The target is 4-hydroxyphenylacetate 3-monooxygenase from the Bacillus cereus group, possibly a single domain of it: MQHPLYNNPEALWKLKSDIASSSLAYHQAIVRLVVKLEFITAIACEIAEAIGATTYLHVQEKLGELIMQIETIRALLIAAEVEGTTNETKTYLPNFKYIETARNLGSKYYPRAIEILQLIGAGGFIQLPSSSNDFQSPIADLLKKYFKGTNIDAEQRTKLFKLAWDIIGSPLGSRHELYERFYAGDPIRNTAIQYVNYDKNHFKKMISKYLH

The starting design was a 65-residue minibinder: MFEDYSEYLLEALLYMLEKYFGRVLKFYENHGYTDSISSGEYKKAKKEYKENKKELKEELKKKRK

This is the structural model for those sequences.
Amino acid sequence: MQHPLYNNPEALWKLKSDIASSSLAYHQAIVRLVVKLEFITAIACEIAEAIGATTYLHVQEKLGELIMQIETIRALLIAAEVEGTTNETKTYLPNFKYIETARNLGSKYYPRAIEILQLIGAGGFIQLPSSSNDFQSPIADLLKKYFKGTNIDAEQRTKLFKLAWDIIGSPLGSRHELYERFYAGDPIRNTAIQYVNYDKNHFKKMISKYLH
Amino acid sequence: MFEDYSEYLLEALLYMLEKYFGRVLKFYENHGYTDSISSGEYKKAKKEYKENKKELKEELKKKRK
């Protein structure tokens, strides 16, 4: 199918503007991803402290994985911004190679981050009061007394776990997990496209002297 | 849209909104984007930030009554 853009300067300018707009929209999505991963990790760390679990190796490993996610996406974001280029409409565009990489990793990272938060908080979610009104009920004094003798008081602990629950289990949390997983289409296909479209000439050069 | 969200979730969304748009706007400003016609993406991002922030703050005010 022939596209009419090749002989229409106004349509070509609009296409280039749409490509630039898409690149900047993806940059915004990656910044959003970093912020969300950071927030999830902060909650997971605070929950681990609140339940006294920070010394268990399997907890440390999961929290370390979250930190690796944050630093990996942040590094790709910074690289994309530093190694950007100015297009012919004088718009500075982030380097798409790093944006595409961060997008593809994000489709794996965000669902895993939610899973880690669920795993670390599993015991805490069972004990979560059904509403803030539980601090106004006959058991409220017991809750405050019990948790006052730990690292965080009972009211702050309840706010922390309700926030985690809202991120994981609310309609917003479910949509965010699904959205990040499938934001730019099928993750398997998008990963394959990155290979297919990659300029492989330097790989071939690197190996060619050993094959001839 | 925000009317069904708990006060805790609204506070978290406001925090994340400020962090994420602050970072995005800084990128635009560092690279010469302005409110001029040639930088429509910067103007669009600023408008979206202001509108979302206003909506979140209004919803928080309702929850705190």
């Amino acid at each position: 199918m022939q596209h009419p853009l090749y002989n229409n300067p106004e349509a070509l300018w609009k296409l280039k503007s749409d490509i630039a707009s898409s690149s900047l929209a993806y940059h915004q999505a990656i910044v959003r991803l970093v912020v969300k991963l950071e927030f999830i990790t902060a909650i997971a760390c605070e929950i681990a402290e609140a339940i006294g679990a920070t010394t268990y190796l399997h907890v440390q490993e999961k929290l370390g994985e979250l930190i690796m996610q944050i630093e990996t996406i942040r590094a790709l974001l910074i690289a994309a911004e530093v190694e950007g280029t100015t297009n012919e409409t004088k718009t500075y565009l982030p380097n798409f190679k790093y944006i595409e990489t961060a997008r593809n990793l994000g489709s794996k990272y965000y669902p895993r981050a939610i899973e880690i938060l669920q795993l670390i908080g599993a015991g805490g979610f069972i004990q979560l009061p059904s509403s803030s009104n539980d601090f106004q009920s006959p058991i409220a004094d017991l809750l405050k007394k019990y948790f006052k003798g730990t690292n965080i008081d009972a009211e702050q602990r309840t706010k922390l776990f309700k926030l985690a629950w809202d991120i994981i289990g609310s309609p917003l949390g479910s949509r965010h997990e699904l959205y990040e997983r499938f934001y730019a289409g099928d993750p398997i296909r998008n990963t394959a496209i990155q290979y297919v479209n990659y300029d492989k000439n330097h790989f071939k050069k690197m190996i060619s002297k050993y094959l001839h | 849209m925000f009317e069904d969200y708990s006060e805790y979730l609204l506070e978290a969304l406001l925090y994340m909104l400020e962090k994420y748009f602050g970072r995005v706007l800084k990128f635009y400003e560092n690279h010469g984007y302005t409110d001029s016609i040639s930088s429509g993406e910067y103007k669009k991002a600023k408008k979206e930030y202001k509108e979302n922030k206003k909506e979140l703050k209004e919803e928080l005010k309702k929850k705190r009554k």

The site was largely helical. The binder's first helix lay along the target's Gln28, Val31, Val35 and Phe39, with its early turns near Lys159 and Asp166 and its far end near Glu81 and Tyr92. The following loop and second helix reached the target's Thr91, Leu24 and Ser21. All structures and effects reported here come from computed predictions of the interface, not from measurement.

## Leu9 to Ile

The first variant replaced Leu9, which rested against the target's Asp166 early in the binder's first helix, with Ile. Predicted binding was essentially unchanged. In a shifted pose, Ile9 touched the target's Leu163 as well as Asp166, while contacts elsewhere came and went. The two hydrophobic isomers seemed to serve equally well.

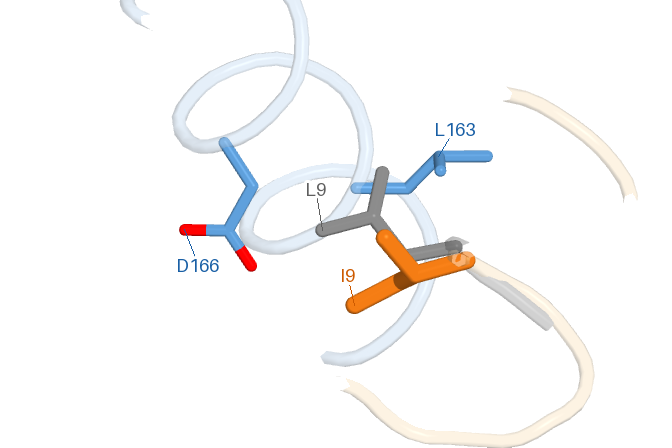
Leu9 to Ile by the target's Leu163 and Asp166, with the old binder laid onto the new pose, the old side chain gray, the new one orange and target residues blue. In every panel, a dashed line is a polar contact in that particular model; the description keeps to bonds found in a majority of the models.

## Ala12 to Gly

One turn along, the binder's Ala12 lay against the target's Phe39. Changing it to Gly made no appreciable difference to the prediction. Gly12 scarcely reached the ring, suggesting that the methyl contact had contributed little.

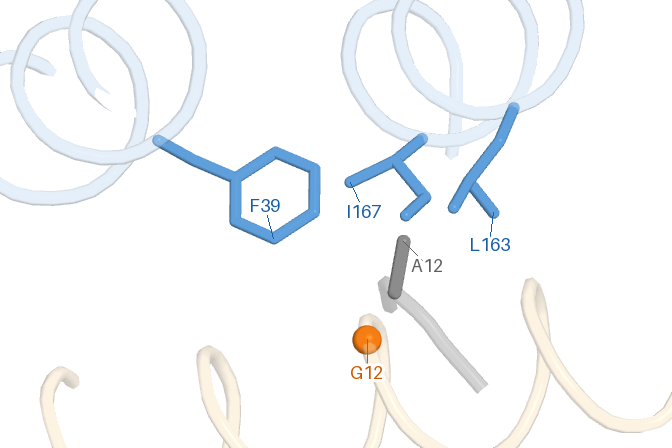
Ala12 to Gly near the target's Phe39, Leu163 and Ile167.

## Glu41 to Asp

In the binder's second helix, Glu41 hydrogen-bonded to the target's Ser21 and leaned on Leu24. Shortening it to Asp left predicted binding about level. Asp41 lost Ser21 and only grazed Leu24, so those contacts appeared dispensable in the starting design.

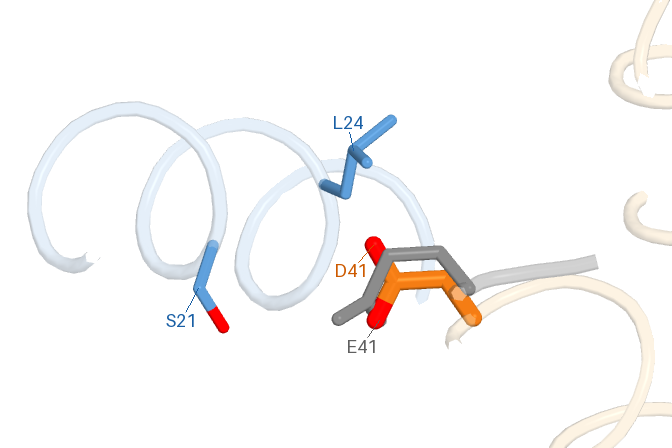
Glu41 to Asp beside the target's Ser21 and Leu24.

## Ser38 to Asn

Ser38, in the loop between the binder's helices, only brushed the target's Thr91 and was changed to Asn. The result was a predicted gain, and this variant became the best design so far. Asn38 hydrogen-bonded to Thr91 and to the backbone of the target's Lys90, its longer amide probably reaching partners that the hydroxyl could not. Elsewhere, the binder's Ser6 lost its hydrogen bond to the target's Asp166, and Glu41 left Ser21.

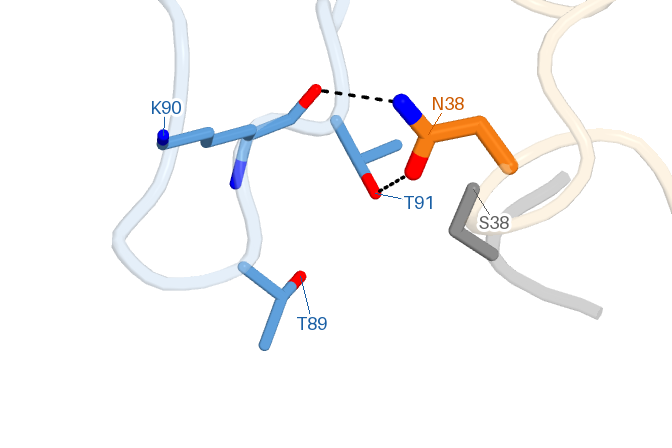
Ser38 to Asn by the target's Thr89, Lys90 and Thr91.

## Tyr20 to Ser

With Asn38 carried forward, Tyr20 in the middle of the first helix was replaced by Ser. Its ring had spread over the target's Gln28, Val31, Arg32 and Gly173. The prediction hardly moved. Ser20 kept only Arg32, but the pose shifted and the binder's Ser6 regained its bond to the target's Asp166, which may have offset the missing ring.

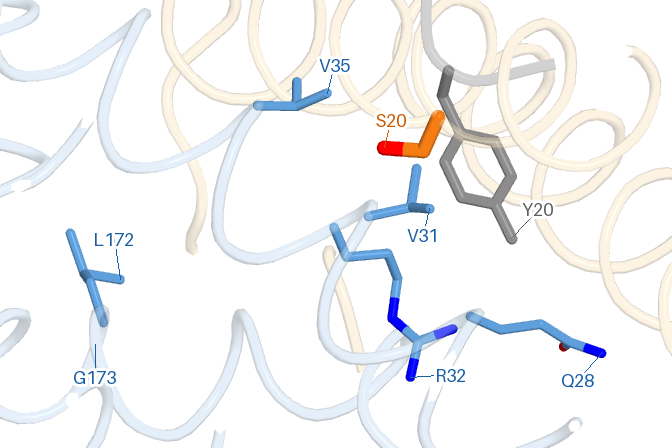
Tyr20 to Ser among the target's Gln28, Val31, Arg32 and Gly173.

## Leu9 to Met

In the best design so far, Leu9 nestled against the target's Leu163, Asp166 and Ile167. Substituting Met brought neither a predicted gain nor a loss. The pose moved, but Met9 kept the same partners. As with Ile, a greasy side chain of similar size apparently sufficed.

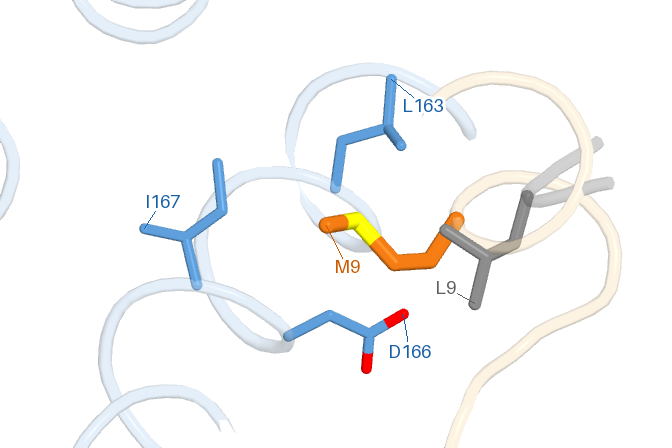
Leu9 to Met against the target's Leu163, Asp166 and Ile167.

## Val24 to Pro

The binder's Val24, which sat against the target's Gln28 and Val31, became Pro. A large predicted loss followed, and the binder could no longer be placed reliably. Proline lacks the amide hydrogen that a helix needs, and it probably distorted the main binding helix.

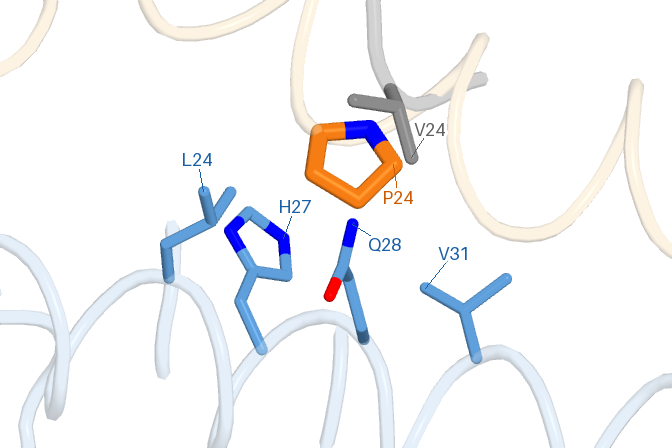
Val24 to Pro, with the target's Leu24, His27, Gln28 and Val31.

## Lys19 to Ile

Lys19 of the first helix lay against the target's Val35 and was exchanged for Ile. Predicted binding stayed much the same. Ile19 still met Val35 in a shifted pose, plausibly standing in for the hydrocarbon stem of lysine, and the positive charge seemed unnecessary.

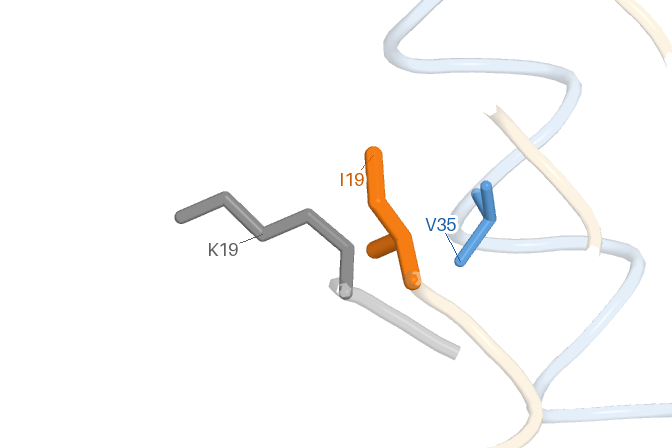
Lys19 to Ile beside the target's Val35.

## Leu9 to Glu

This variant put Glu in place of Leu9, against the target's Leu163, Asp166 and Ile167. It gave a predicted loss. Glu9 formed a salt bridge with the target's Lys162, but lost Ile167 and brought its negative charge close to Asp166. Repulsion and poorer hydrophobic packing likely outweighed the new ion pair.

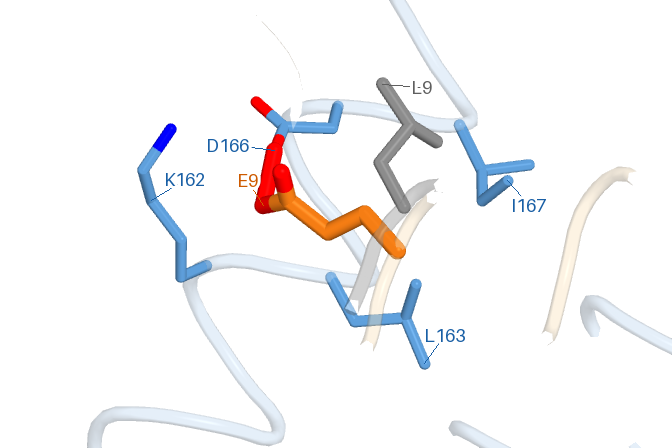
Leu9 to Glu among the target's Lys162, Leu163, Asp166 and Ile167.

## Glu41 to Asp, with Asn38 present

Glu41 to Asp was now made in the best design so far, where Glu41 touched only the target's Leu24. This time there was a predicted loss. Asp41 again fell almost out of reach of Leu24, the pose shifted, and the binder's Ala12 lost a contact with the target's Leu163. Why it mattered more here was unclear, but a substitution tolerated in one background need not be tolerated in another.

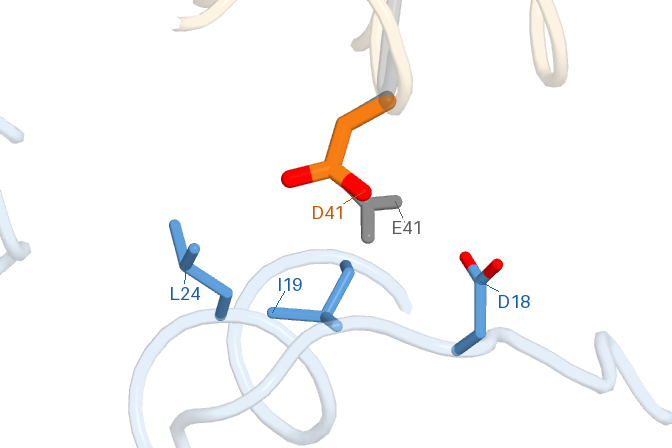
Glu41 to Asp near the target's Asp18, Ile19 and Leu24, with the old binder laid onto the new pose.

## Lys19 to Tyr

Next, Lys19, on the target's Val35, was replaced by Tyr. The predicted loss was large. Yet Tyr19 kept Val35 and added the target's Val34, while the binder's Ala12 came away from the target's Leu163. Those contacts did not readily explain the drop, though a rigid ring may fit here less well than an aliphatic chain.

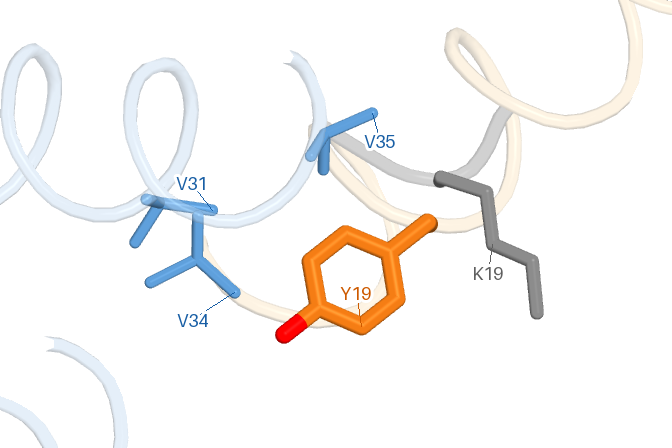
Lys19 to Tyr by the target's Val31, Val34 and Val35.

## Phe27 to His

Late in the first helix, the binder's Phe27 sat among the target's His27, Glu81 and Tyr92. Changing it to His caused a large predicted loss. The imidazole kept those same neighbors, so the likely cause was its chemistry: a smaller, more polar ring buries less hydrophobic surface and costs more to strip of water.

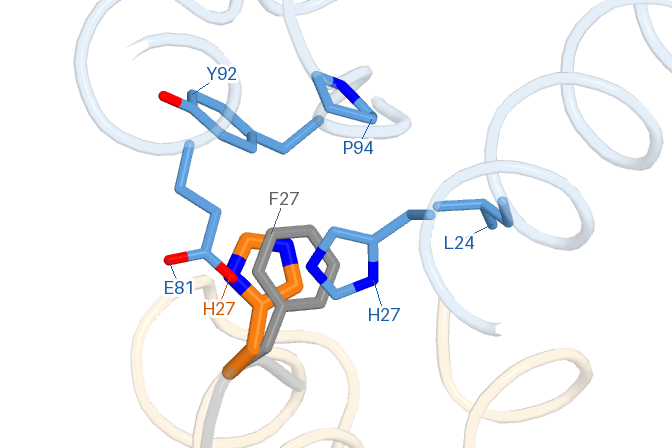
Phe27 to His among the target's His27, Glu81, Tyr92 and Pro94.

## Phe27 to Asn

The same Phe27, between the target's His27, Glu81 and Tyr92, was then changed to Asn. Here too the predicted loss was large, and no trustworthy pose emerged. Together with the His variant, this suggested that the position needs a bulky nonpolar side chain.

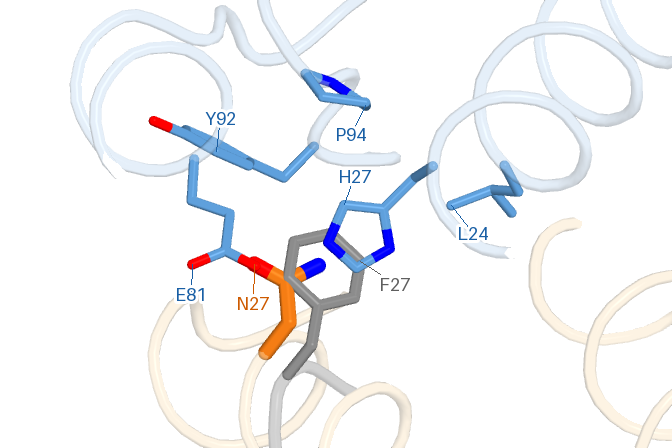
Phe27 to Asn, with the target's His27, Glu81, Tyr92 and Pro94.

## Lys19 to Phe

Phe was substituted for Lys19, the binder residue lying on the target's Val35. This variant showed a predicted loss, milder than with Tyr. Phe19 made only glancing contact with Val35. Since Ile was tolerated and neither aromatic residue was, shape probably mattered more here than hydrophobicity.

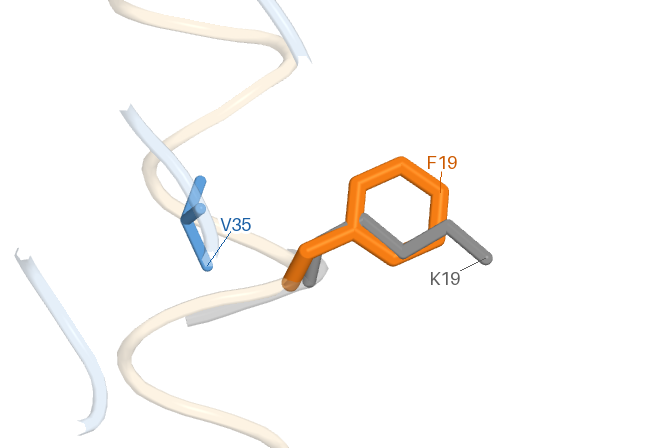
Lys19 to Phe beside the target's Val35.

## Glu41 to Ser

The binder's Glu41, resting on the target's Leu24, was cut back to Ser. The outcome was a predicted loss. Ser41 still touched Leu24, although the binder's Arg23 lost contact with the target's Leu77. Both shorter residues had fallen behind in this background, hinting that length helps, but the contacts gave no firm explanation.

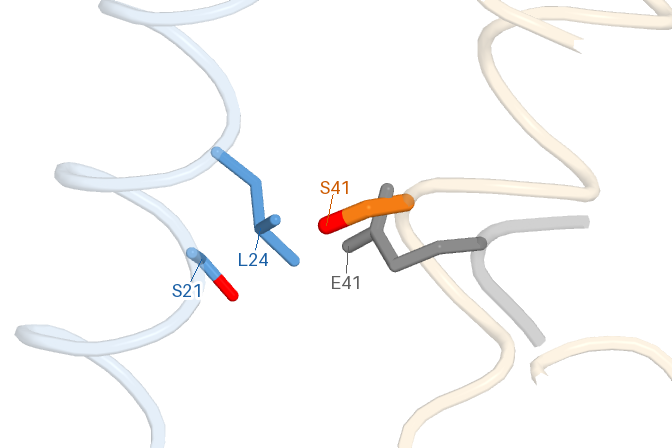
Glu41 to Ser near the target's Ser21 and Leu24.

## Tyr8 to Asp

Near the start of the first helix, Tyr8 lay against the target's Lys159. Replacing it with Asp produced a predicted gain, and the substitution was kept. Asp8 only skimmed the target's Lys159 and Leu163 and formed no salt bridge, so direct contacts did not account for the gain. An acidic residue may suit the positive surroundings of Lys159 and Lys162, or stabilize the helix's amino end.

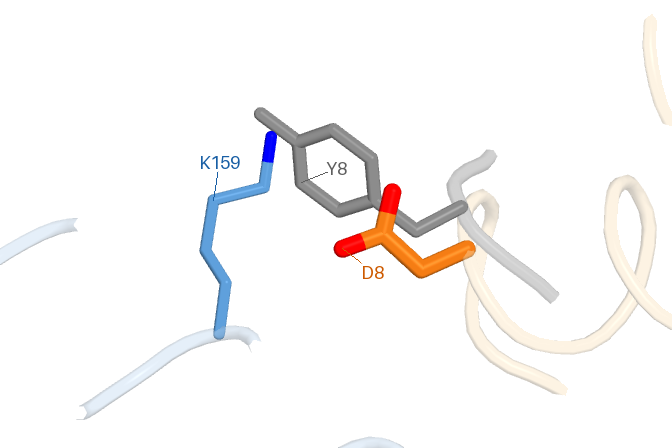
Tyr8 to Asp beside the target's Lys159.

## The final design

The best design overall combined Ser38 to Asn with Tyr8 to Asp: MFEDYSEDLLEALLYMLEKYFGRVLKFYENHGYTDSINSGEYKKAKKEYKENKKELKEELKKKRK

It showed a large predicted gain over the start, with a confidently modelled interface. Neither new residue was a prominent contact in this last model, so the Asn38 hydrogen bonds seen earlier remain a tentative explanation.

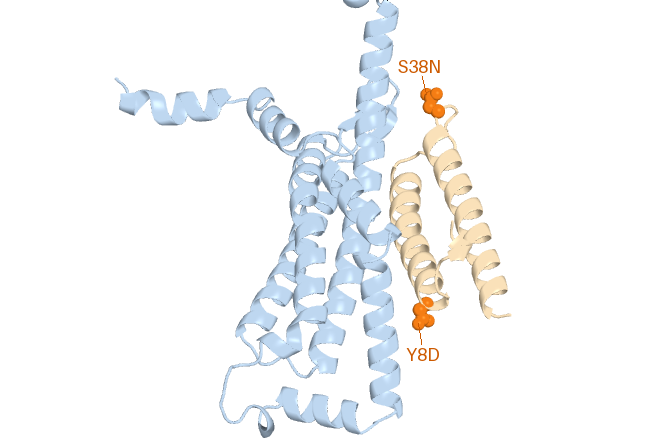
The final complex, with the target pale blue, the binder pale orange and the side chains that differ from the start as orange spheres.

## What this target wants from a binder

The predictions favored an unbroken first helix presenting a largely nonpolar face. The clearest side-chain requirement was Phe27, against the target's His27, Glu81, Tyr92 and Pro94. Binder Val24 and Tyr20 covered the target's Gln28 and Val31, although Tyr20 could be trimmed. Binder Met16 lay on the target's Val35 and Phe39, Arg23 paired with its Glu81, and Tyr33 bonded to the backbone of its Tyr92, but these were never varied.

Elsewhere on the binder, the predictions favored Leu, Ile or Met at position 9, Lys or Ile at 19, Asp at 8, and Asn at 38 with Glu retained at 41. Position 12 accepted Ala or Gly. They argued against proline at 24, polar replacements at 27, aromatic rings at 19, and a negative charge at 9 beside the target's Asp166.